# Design review: a minibinder against glycine cleavage system H protein

The target is bacterial glycine cleavage system H protein.

Target sequence: MQNPKHLLYTKEHEWADYNDDYVSIGITDYAQSQLGDVIFIEFPNIGQKIVAGSIFGEVEAVKTVSDLFSPISGTIVEINENIEENPNLINDDPYGDGWIVRIKPSNLKEKEGLMDYLKYKEFVGQ

Starting binder: SRRREYEIYMRIQRRLRDRAAAATSPEERARVRREVLGLARIVERLYAAVRDPGLAREVRGLLLRLSGLARVLA

Predicted structure:
Amino acid sequence: MQNPKHLLYTKEHEWADYNDDYVSIGITDYAQSQLGDVIFIEFPNIGQKIVAGSIFGEVEAVKTVSDLFSPISGTIVEINENIEENPNLINDDPYGDGWIVRIKPSNLKEKEGLMDYLKYKEFVGQ
Amino acid sequence: SRRREYEIYMRIQRRLRDRAAAATSPEERARVRREVLGLARIVERLYAAVRDPGLAREVRGLLLRLSGLARVLA
């Protein structure tokens, strides 16, 4: 699956979609392919404050468990309740219905530290 | 205690997940899936009995893990 060109990316294989009021966060197609079948997501609390690079949650697959690292600092404003019941959406639609959390950013400068599509494509050797 | 029950069931879920990861035949997957579903019924009873909101949240998380694992093994 091709990495969307409008998203920003981290070396931890997470994507950020900046919108007017919030930033949506998920894992890349590369990341889900490395994890395999996802069975559970441990979400943060709504209202929880997070710092860029810190762990905000966890993805559990059959073969492994991986921490979720926030691309940016801010406050959790929404969790994706649909993937709570249907975690396979992370595998099947990682850039769409497989979004995980939405963050109200606290430091807009942090956007500048994220990778664009071309840098991420080069980073993962695609 | 209810917390001790939760901890035991969580450990069993981990072993079932490991067995699911190692399963190489449809027969093995089906056997693991039946055990996952059996544990889910037990954990449902625990969930109905728990009164502490924090433990209830953890037990719900365990039910979700079991549901996810059963789906993968289907």

Every structure and outcome here comes from computational prediction, not from measurement.

## Arg2 to Tyr, Val32 to Ile, Gly68 to Ala, Leu69 to Phe

Together, these binder mutations improve predicted binding, and the mutant becomes the parent for further changes. On helix 3, Gly68 only grazes target Ile39, whereas alanine packs against Ile39 and Pro87. Phe69 strengthens contact with target Ile39 and Val62, although binder Val72 loses Val62. Positions 2 and 32 make no steady target contact. Better hydrophobic packing may explain the gain, but no mutation is isolated.

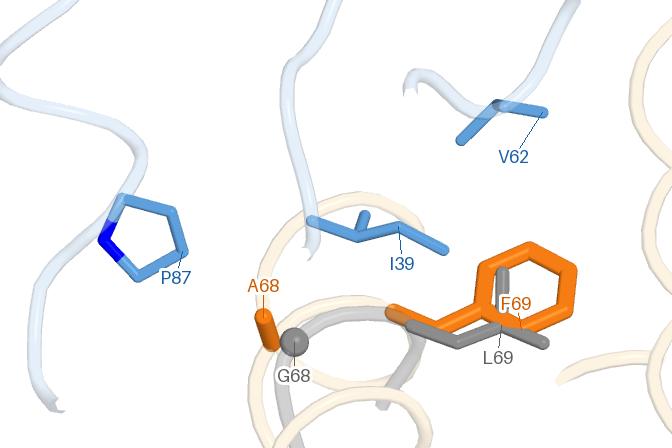
Leu69 to Phe and Gly68 to Ala (old side chains gray, new orange) beside target Ile39, Val62 and Pro87 (blue). Each close-up shows one of several predicted models, with close polar atoms joined by dashes; the text counts only contacts that most of the models share.

## Arg65 to Gln, Phe69 to Tyr, Arg71 to His, Val72 to Lys

Predicted binding is sharply reduced, and the mutant cannot be placed confidently. In the parent, Arg65 lies against target Phe40 and forms a salt bridge with Glu60. Glutamine cannot supply that charge, and the added polarity at binder positions 69 and 72 may also disturb packing. The parent stays.

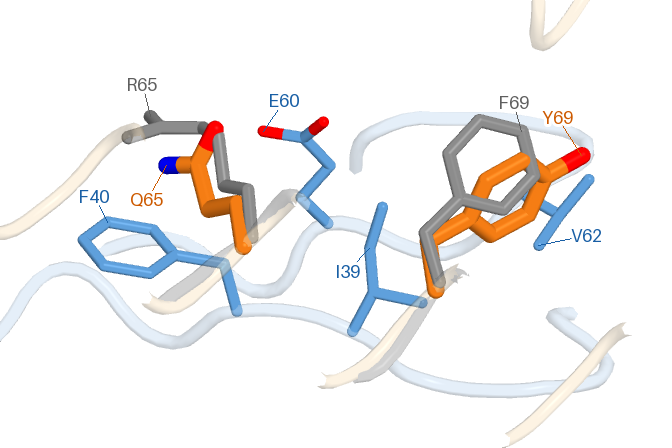
Arg65 to Gln and Phe69 to Tyr on the parent's pose, near target Ile39, Phe40, Glu60 and Val62.

## Gly61 to Ser, Arg71 to Lys, Val72 to Ser

This mutant has greatly reduced predicted binding and is dropped. The parent's Arg71 hydrogen-bonds to the backbone of target Glu85, and its Val72 rests against target Asp37. Lysine's shorter reach and serine's smaller, polar side chain could weaken both contacts, though no reliable pose confirms this.

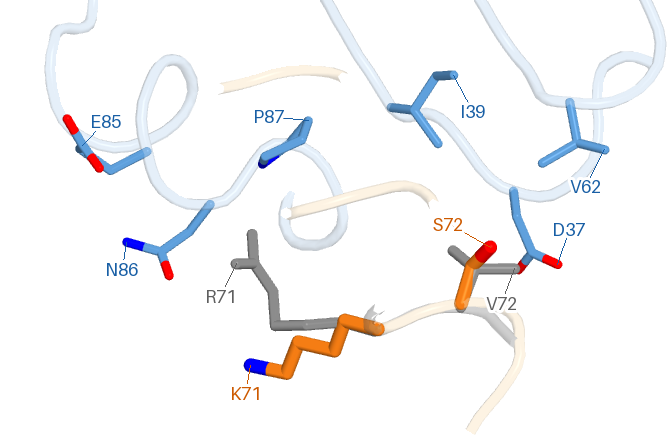
Val72 to Ser and Arg71 to Lys on the parent's pose, near target Asp37 and Glu85.

## Arg41 to Pro, Arg60 to Lys, Phe69 to Leu

Predicted binding is improved, making this the new parent. The mutated positions do not explain why: Lys60 gives up salt bridges to target Glu84 and Glu85, Leu69 only brushes target Ile39 and Val62, and position 41 on helix 2 has no steady target contact.

Elsewhere, binder Ala21 gains packing with target Val62, and binder Arg71 a hydrogen bond to target Asn88. Binder Gln13 loses its hydrogen bond to target Glu60, while binder Arg17 loses packing with Glu60 and a hydrogen bond to the Val62 backbone. The binder may be settling differently.

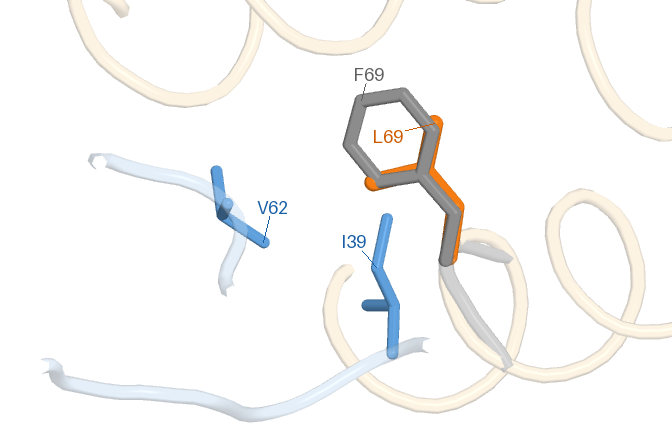
Phe69 to Leu beside target Ile39 and Val62.

## Arg17 to Val, Lys60 to Tyr, Arg65 to Ser

These mutations reduce predicted binding severely and are not kept. The parent's Arg17 (helix 1) and Arg65 (helix 3) both pair with target Glu60 while covering the target's Ile39, Val62 and Phe40. Losing both long, charged side chains plausibly explains why no dependable pose emerges.

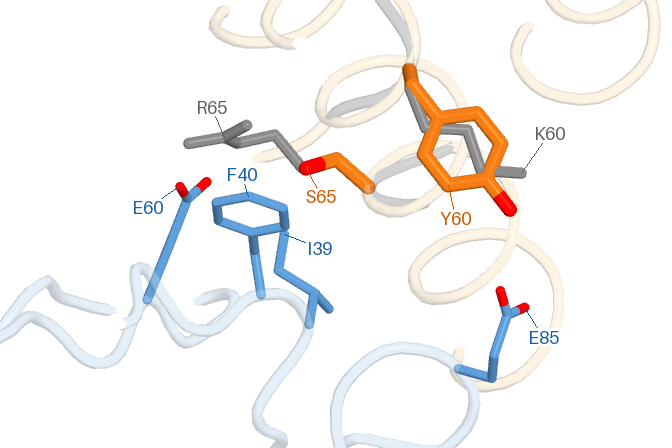
Lys60 to Tyr and Arg65 to Ser on the parent's pose, near target Phe40, Glu60 and Glu85.

## Arg17 to Met, Ala20 to Asp, Val72 to Arg

Predicted binding is much reduced and placement is uncertain, so the parent stands. Met17 cannot form a salt bridge with target Glu60, which the new Asp20 might also repel. Arg72 may be too large for valine's place against target Asp37 and Val62.

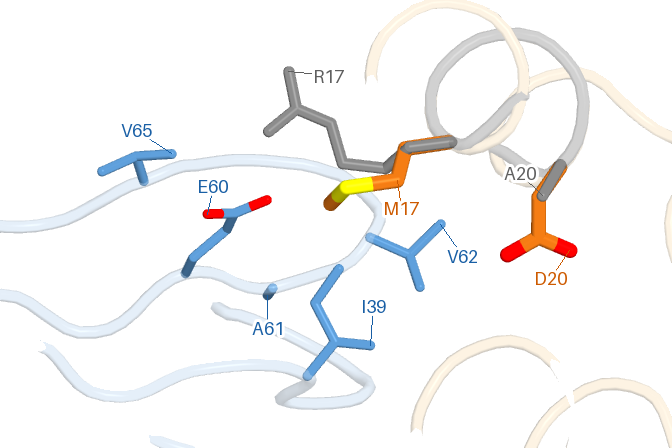
Arg17 to Met and Ala20 to Asp on the parent's pose, near target Glu60 and Val62.

## Leu64 to His, Arg65 to Val, Leu69 to Phe, Val72 to Glu

A large reduction in predicted binding rules this mutant out, and its pose is unresolved. It replaces the leucine that packs against target Phe40, Glu84 and Glu85, removes a charged partner of target Glu60, and would put an acid near target Asp37. Any of these could contribute.

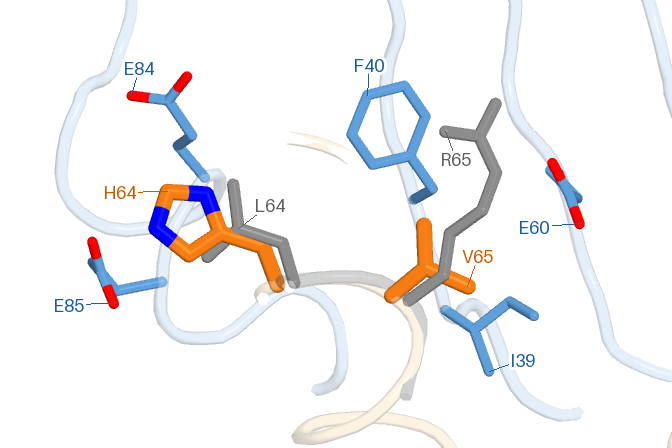
Leu64 to His and Arg65 to Val on the parent's pose, near target Phe40, Glu60 and Glu84.

## Arg17 to Trp

Tryptophan alone greatly reduces predicted binding and is rejected. Arginine lays a flexible stem across target Ile39 and Val62 and offers its charged tip to Glu60. A rigid, neutral ring forfeits that salt bridge and may fit poorly, consistent with the lack of a convincing pose.

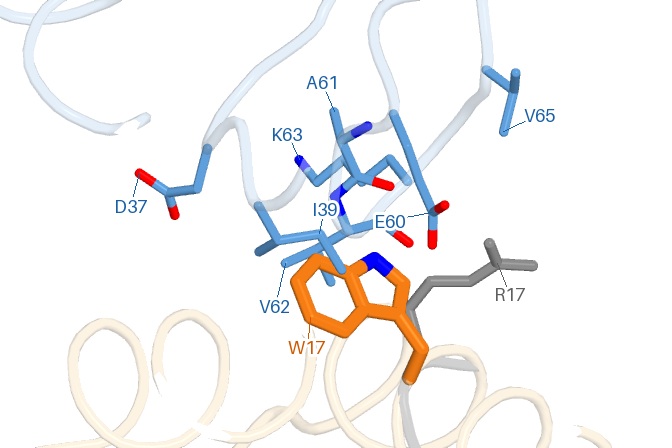
Arg17 to Trp on the parent's pose, near target Ile39, Glu60 and Val62.

## Ala21 to Ile, Leu69 to Tyr, Arg71 to Glu

Predicted binding is strongly reduced, with no settled pose, and the parent remains. Ile21 may crowd target Val62 and Lys63, where alanine fits. Tyr69 brings a hydroxyl toward a hydrophobic patch, and Glu71 cannot donate arginine's hydrogen bond to target Asn88.

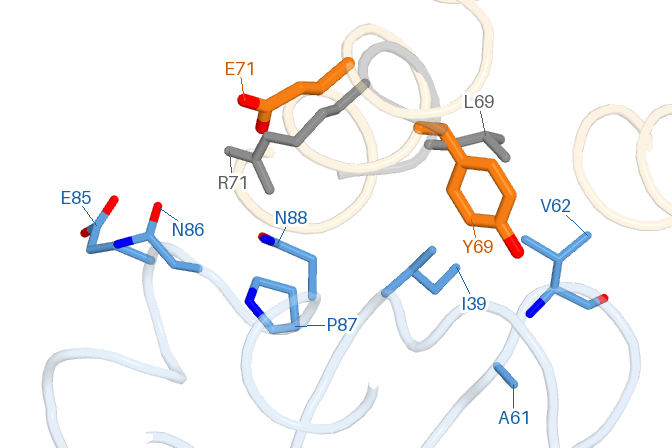
Leu69 to Tyr and Arg71 to Glu on the parent's pose, near target Ile39, Val62 and Asn88.

## Ala20 to Val, Leu64 to Thr, Ala68 to Asp

With predicted binding heavily reduced, this mutant is set aside. It docks without confidence, but the parent suggests reasons: Asp68 would press a charge against target Ile39 in place of a methyl group, and Thr64 offers target Phe40 less nonpolar surface than leucine.

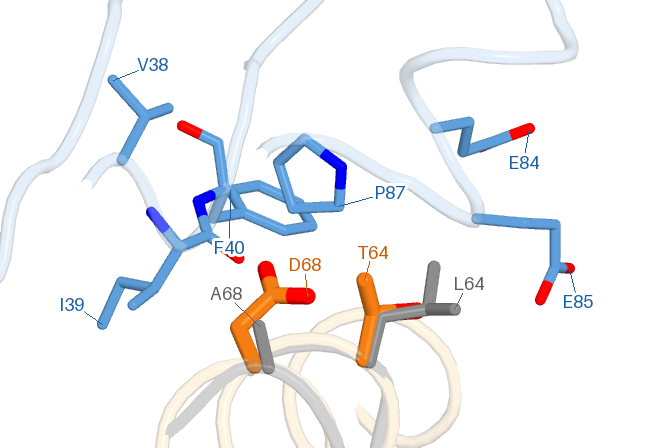
Leu64 to Thr and Ala68 to Asp on the parent's pose, near target Ile39 and Phe40.

## Leu69 to Val

Valine reduces predicted binding, so leucine stays. Val69 packs against target Ile39, whereas leucine lightly touches both Ile39 and Val62. These contacts do not readily explain the loss; valine's weaker preference for helices is one possibility.

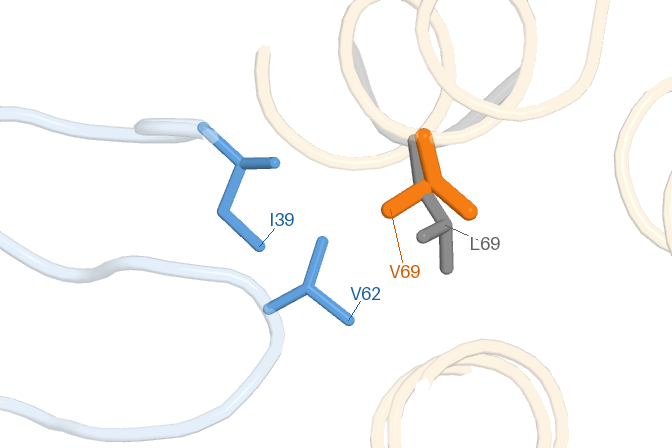
Leu69 to Val beside target Ile39 and Val62.

## Leu64 to Ser, Leu69 to Arg, Arg71 to Asp

Here predicted binding is drastically reduced, and the mutant, lacking a trustworthy pose, is discarded. Ser64 probably sacrifices packing with target Phe40, Arg69 brings charge toward target Ile39 and Val62, and Asp71 removes the hydrogen-bond donor for target Asn88.

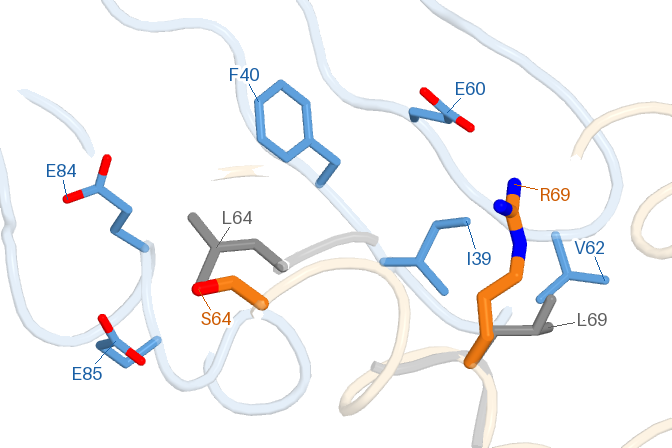
Leu69 to Arg and Leu64 to Ser on the parent's pose, near target Ile39, Phe40 and Val62.

## Arg17 to Phe, Ala21 to Glu, Gly61 to Trp

The combination reduces predicted binding steeply and is not adopted. Phe17 cannot pair with target Glu60, while Glu21 and Trp61 add bulk near target Val62 and Phe40, respectively. Both lost charge and crowding are plausible, but the pose is too uncertain to tell.

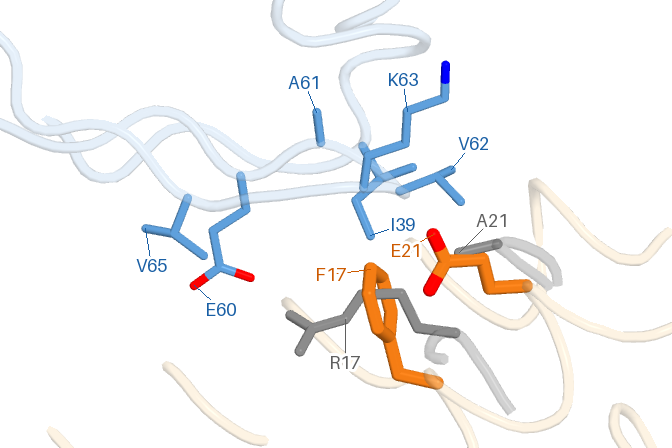
Arg17 to Phe and Ala21 to Glu with target Glu60, Val62 and Lys63.

## Pro41 to Arg, Ala49 to Arg, Lys60 to Arg, Gly61 to Lys

Predicted binding is essentially unchanged, and the parent is retained. Faint contacts at binder positions 60 and 61 become firm: Arg60 forms salt bridges with target Glu84 and Glu85, and Lys61 packs against target Phe40 and pairs with Glu42. Neither new helix 2 arginine engages the target steadily. Perhaps the added salt bridges only repay the cost of displacing water.

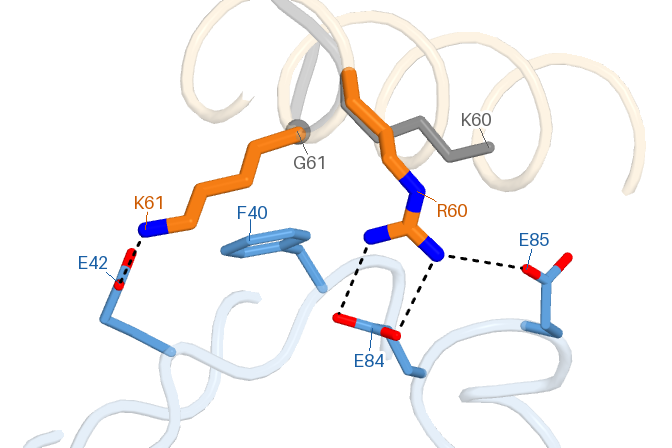
Lys60 to Arg and Gly61 to Lys beside target Phe40, Glu42, Glu84 and Glu85.

## Ala21 to Val

Predicted binding is reduced by valine, so alanine is kept. Both side chains pack against target Val62 and Lys63, leaving no lost contact to blame. A branched residue may fit this spot, or helix 1 itself, less comfortably.

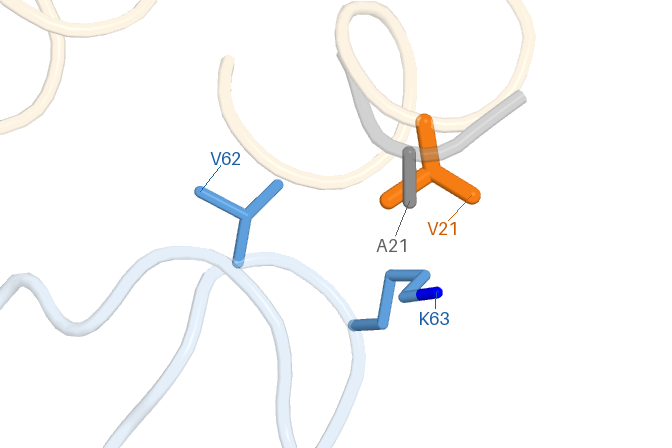
Ala21 to Val beside target Val62 and Lys63.

## Arg17 to Val

On its own, this mutation reduces predicted binding and is not carried forward. Val17 still meets target Val62 but loses Ile39 and the Glu60 salt bridge. The penalty is milder than tryptophan's, suggesting that losing the charge hurts and a bulky ring compounds it.

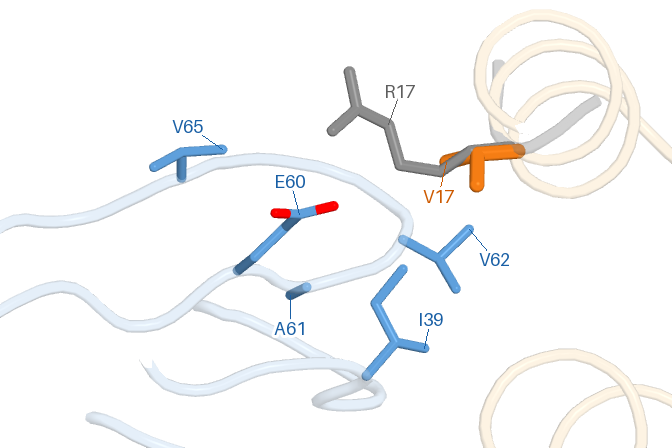
Arg17 to Val beside target Ile39, Glu60 and Val62.

## Ile8 to Thr

Threonine improves predicted binding, and this mutant becomes the parent. Neither residue at this helix 1 position contacts the target steadily, so the contacts offer no explanation. An indirect effect on the binder's fold is possible.

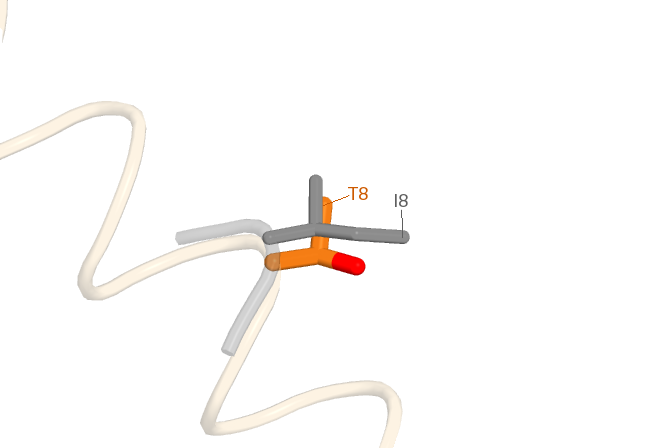
Ile8 to Thr, with no target residue close enough to draw.

## Arg17 to Asn, Leu69 to Gly, Arg71 to Tyr

Against the new parent, predicted binding is greatly reduced, and the mutant is dropped with its pose undetermined. Asn17 lacks the charge to pair with target Glu60, Gly69 may loosen helix 3, and Tyr71 may miss the hydrogen bond to target Asn88.

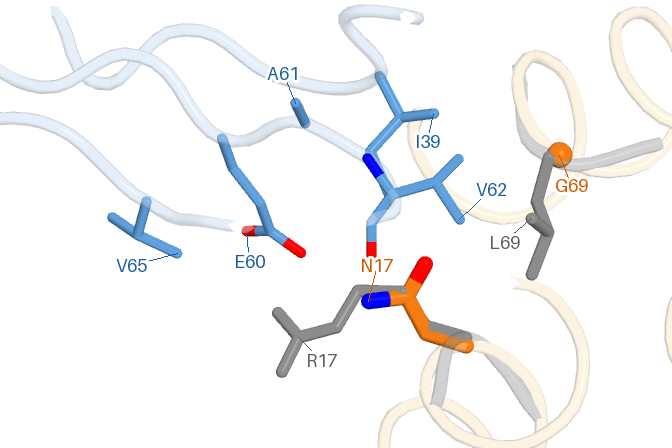
Arg17 to Asn and Leu69 to Gly on the parent's pose, near target Ile39, Glu60 and Val62.

## The resulting design and the target's preferences

Best design: SYRREYETYMRIQRRLRDRAAAATSPEERARIRREVLGLAPIVERLYAAVRDPGLAREVKGLLLRLSALARVLA

It carries Arg2 to Tyr, Ile8 to Thr, Val32 to Ile, Arg41 to Pro, Arg60 to Lys and Gly68 to Ala, with position 69 back to leucine. Predicted binding is greatly improved over the start, and the modelled interface is confident.

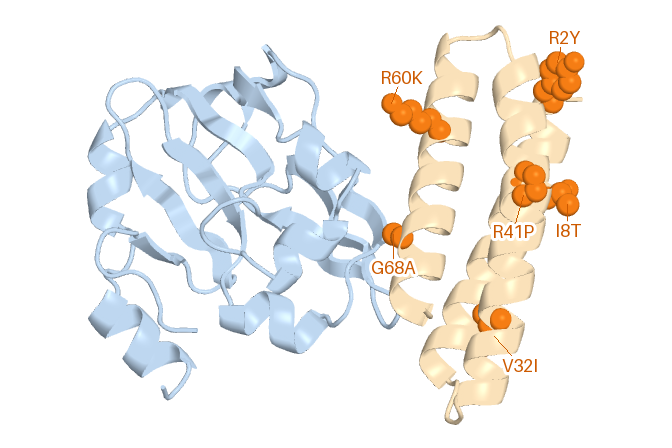
The final complex, with the target pale blue, the binder pale orange and side chains that differ from the start as orange spheres.

The predictions favor a binder whose helices 1 and 3 cover target Ile39, Phe40 and Val62 while binder Arg17 and Arg65 pair with target Glu60. Single mutations support a long, positive side chain at binder position 17, a small alanine at 21, and leucine over valine at 69. Contacts and combined mutations point, less certainly, to hydrophobic Leu64 against target Phe40, compact Ala68 against target Ile39, Arg71 donating a hydrogen bond to target Asn88, and nonpolar Val72 against target Asp37 and Val62.

The predictions disfavor replacing Arg17 or enlarging Ala21, as well as combinations that remove Arg65, add acids at the interface or make helix 3's packing residues polar. Extra salt bridges from binder positions 60 and 61 bring no evident predicted gain.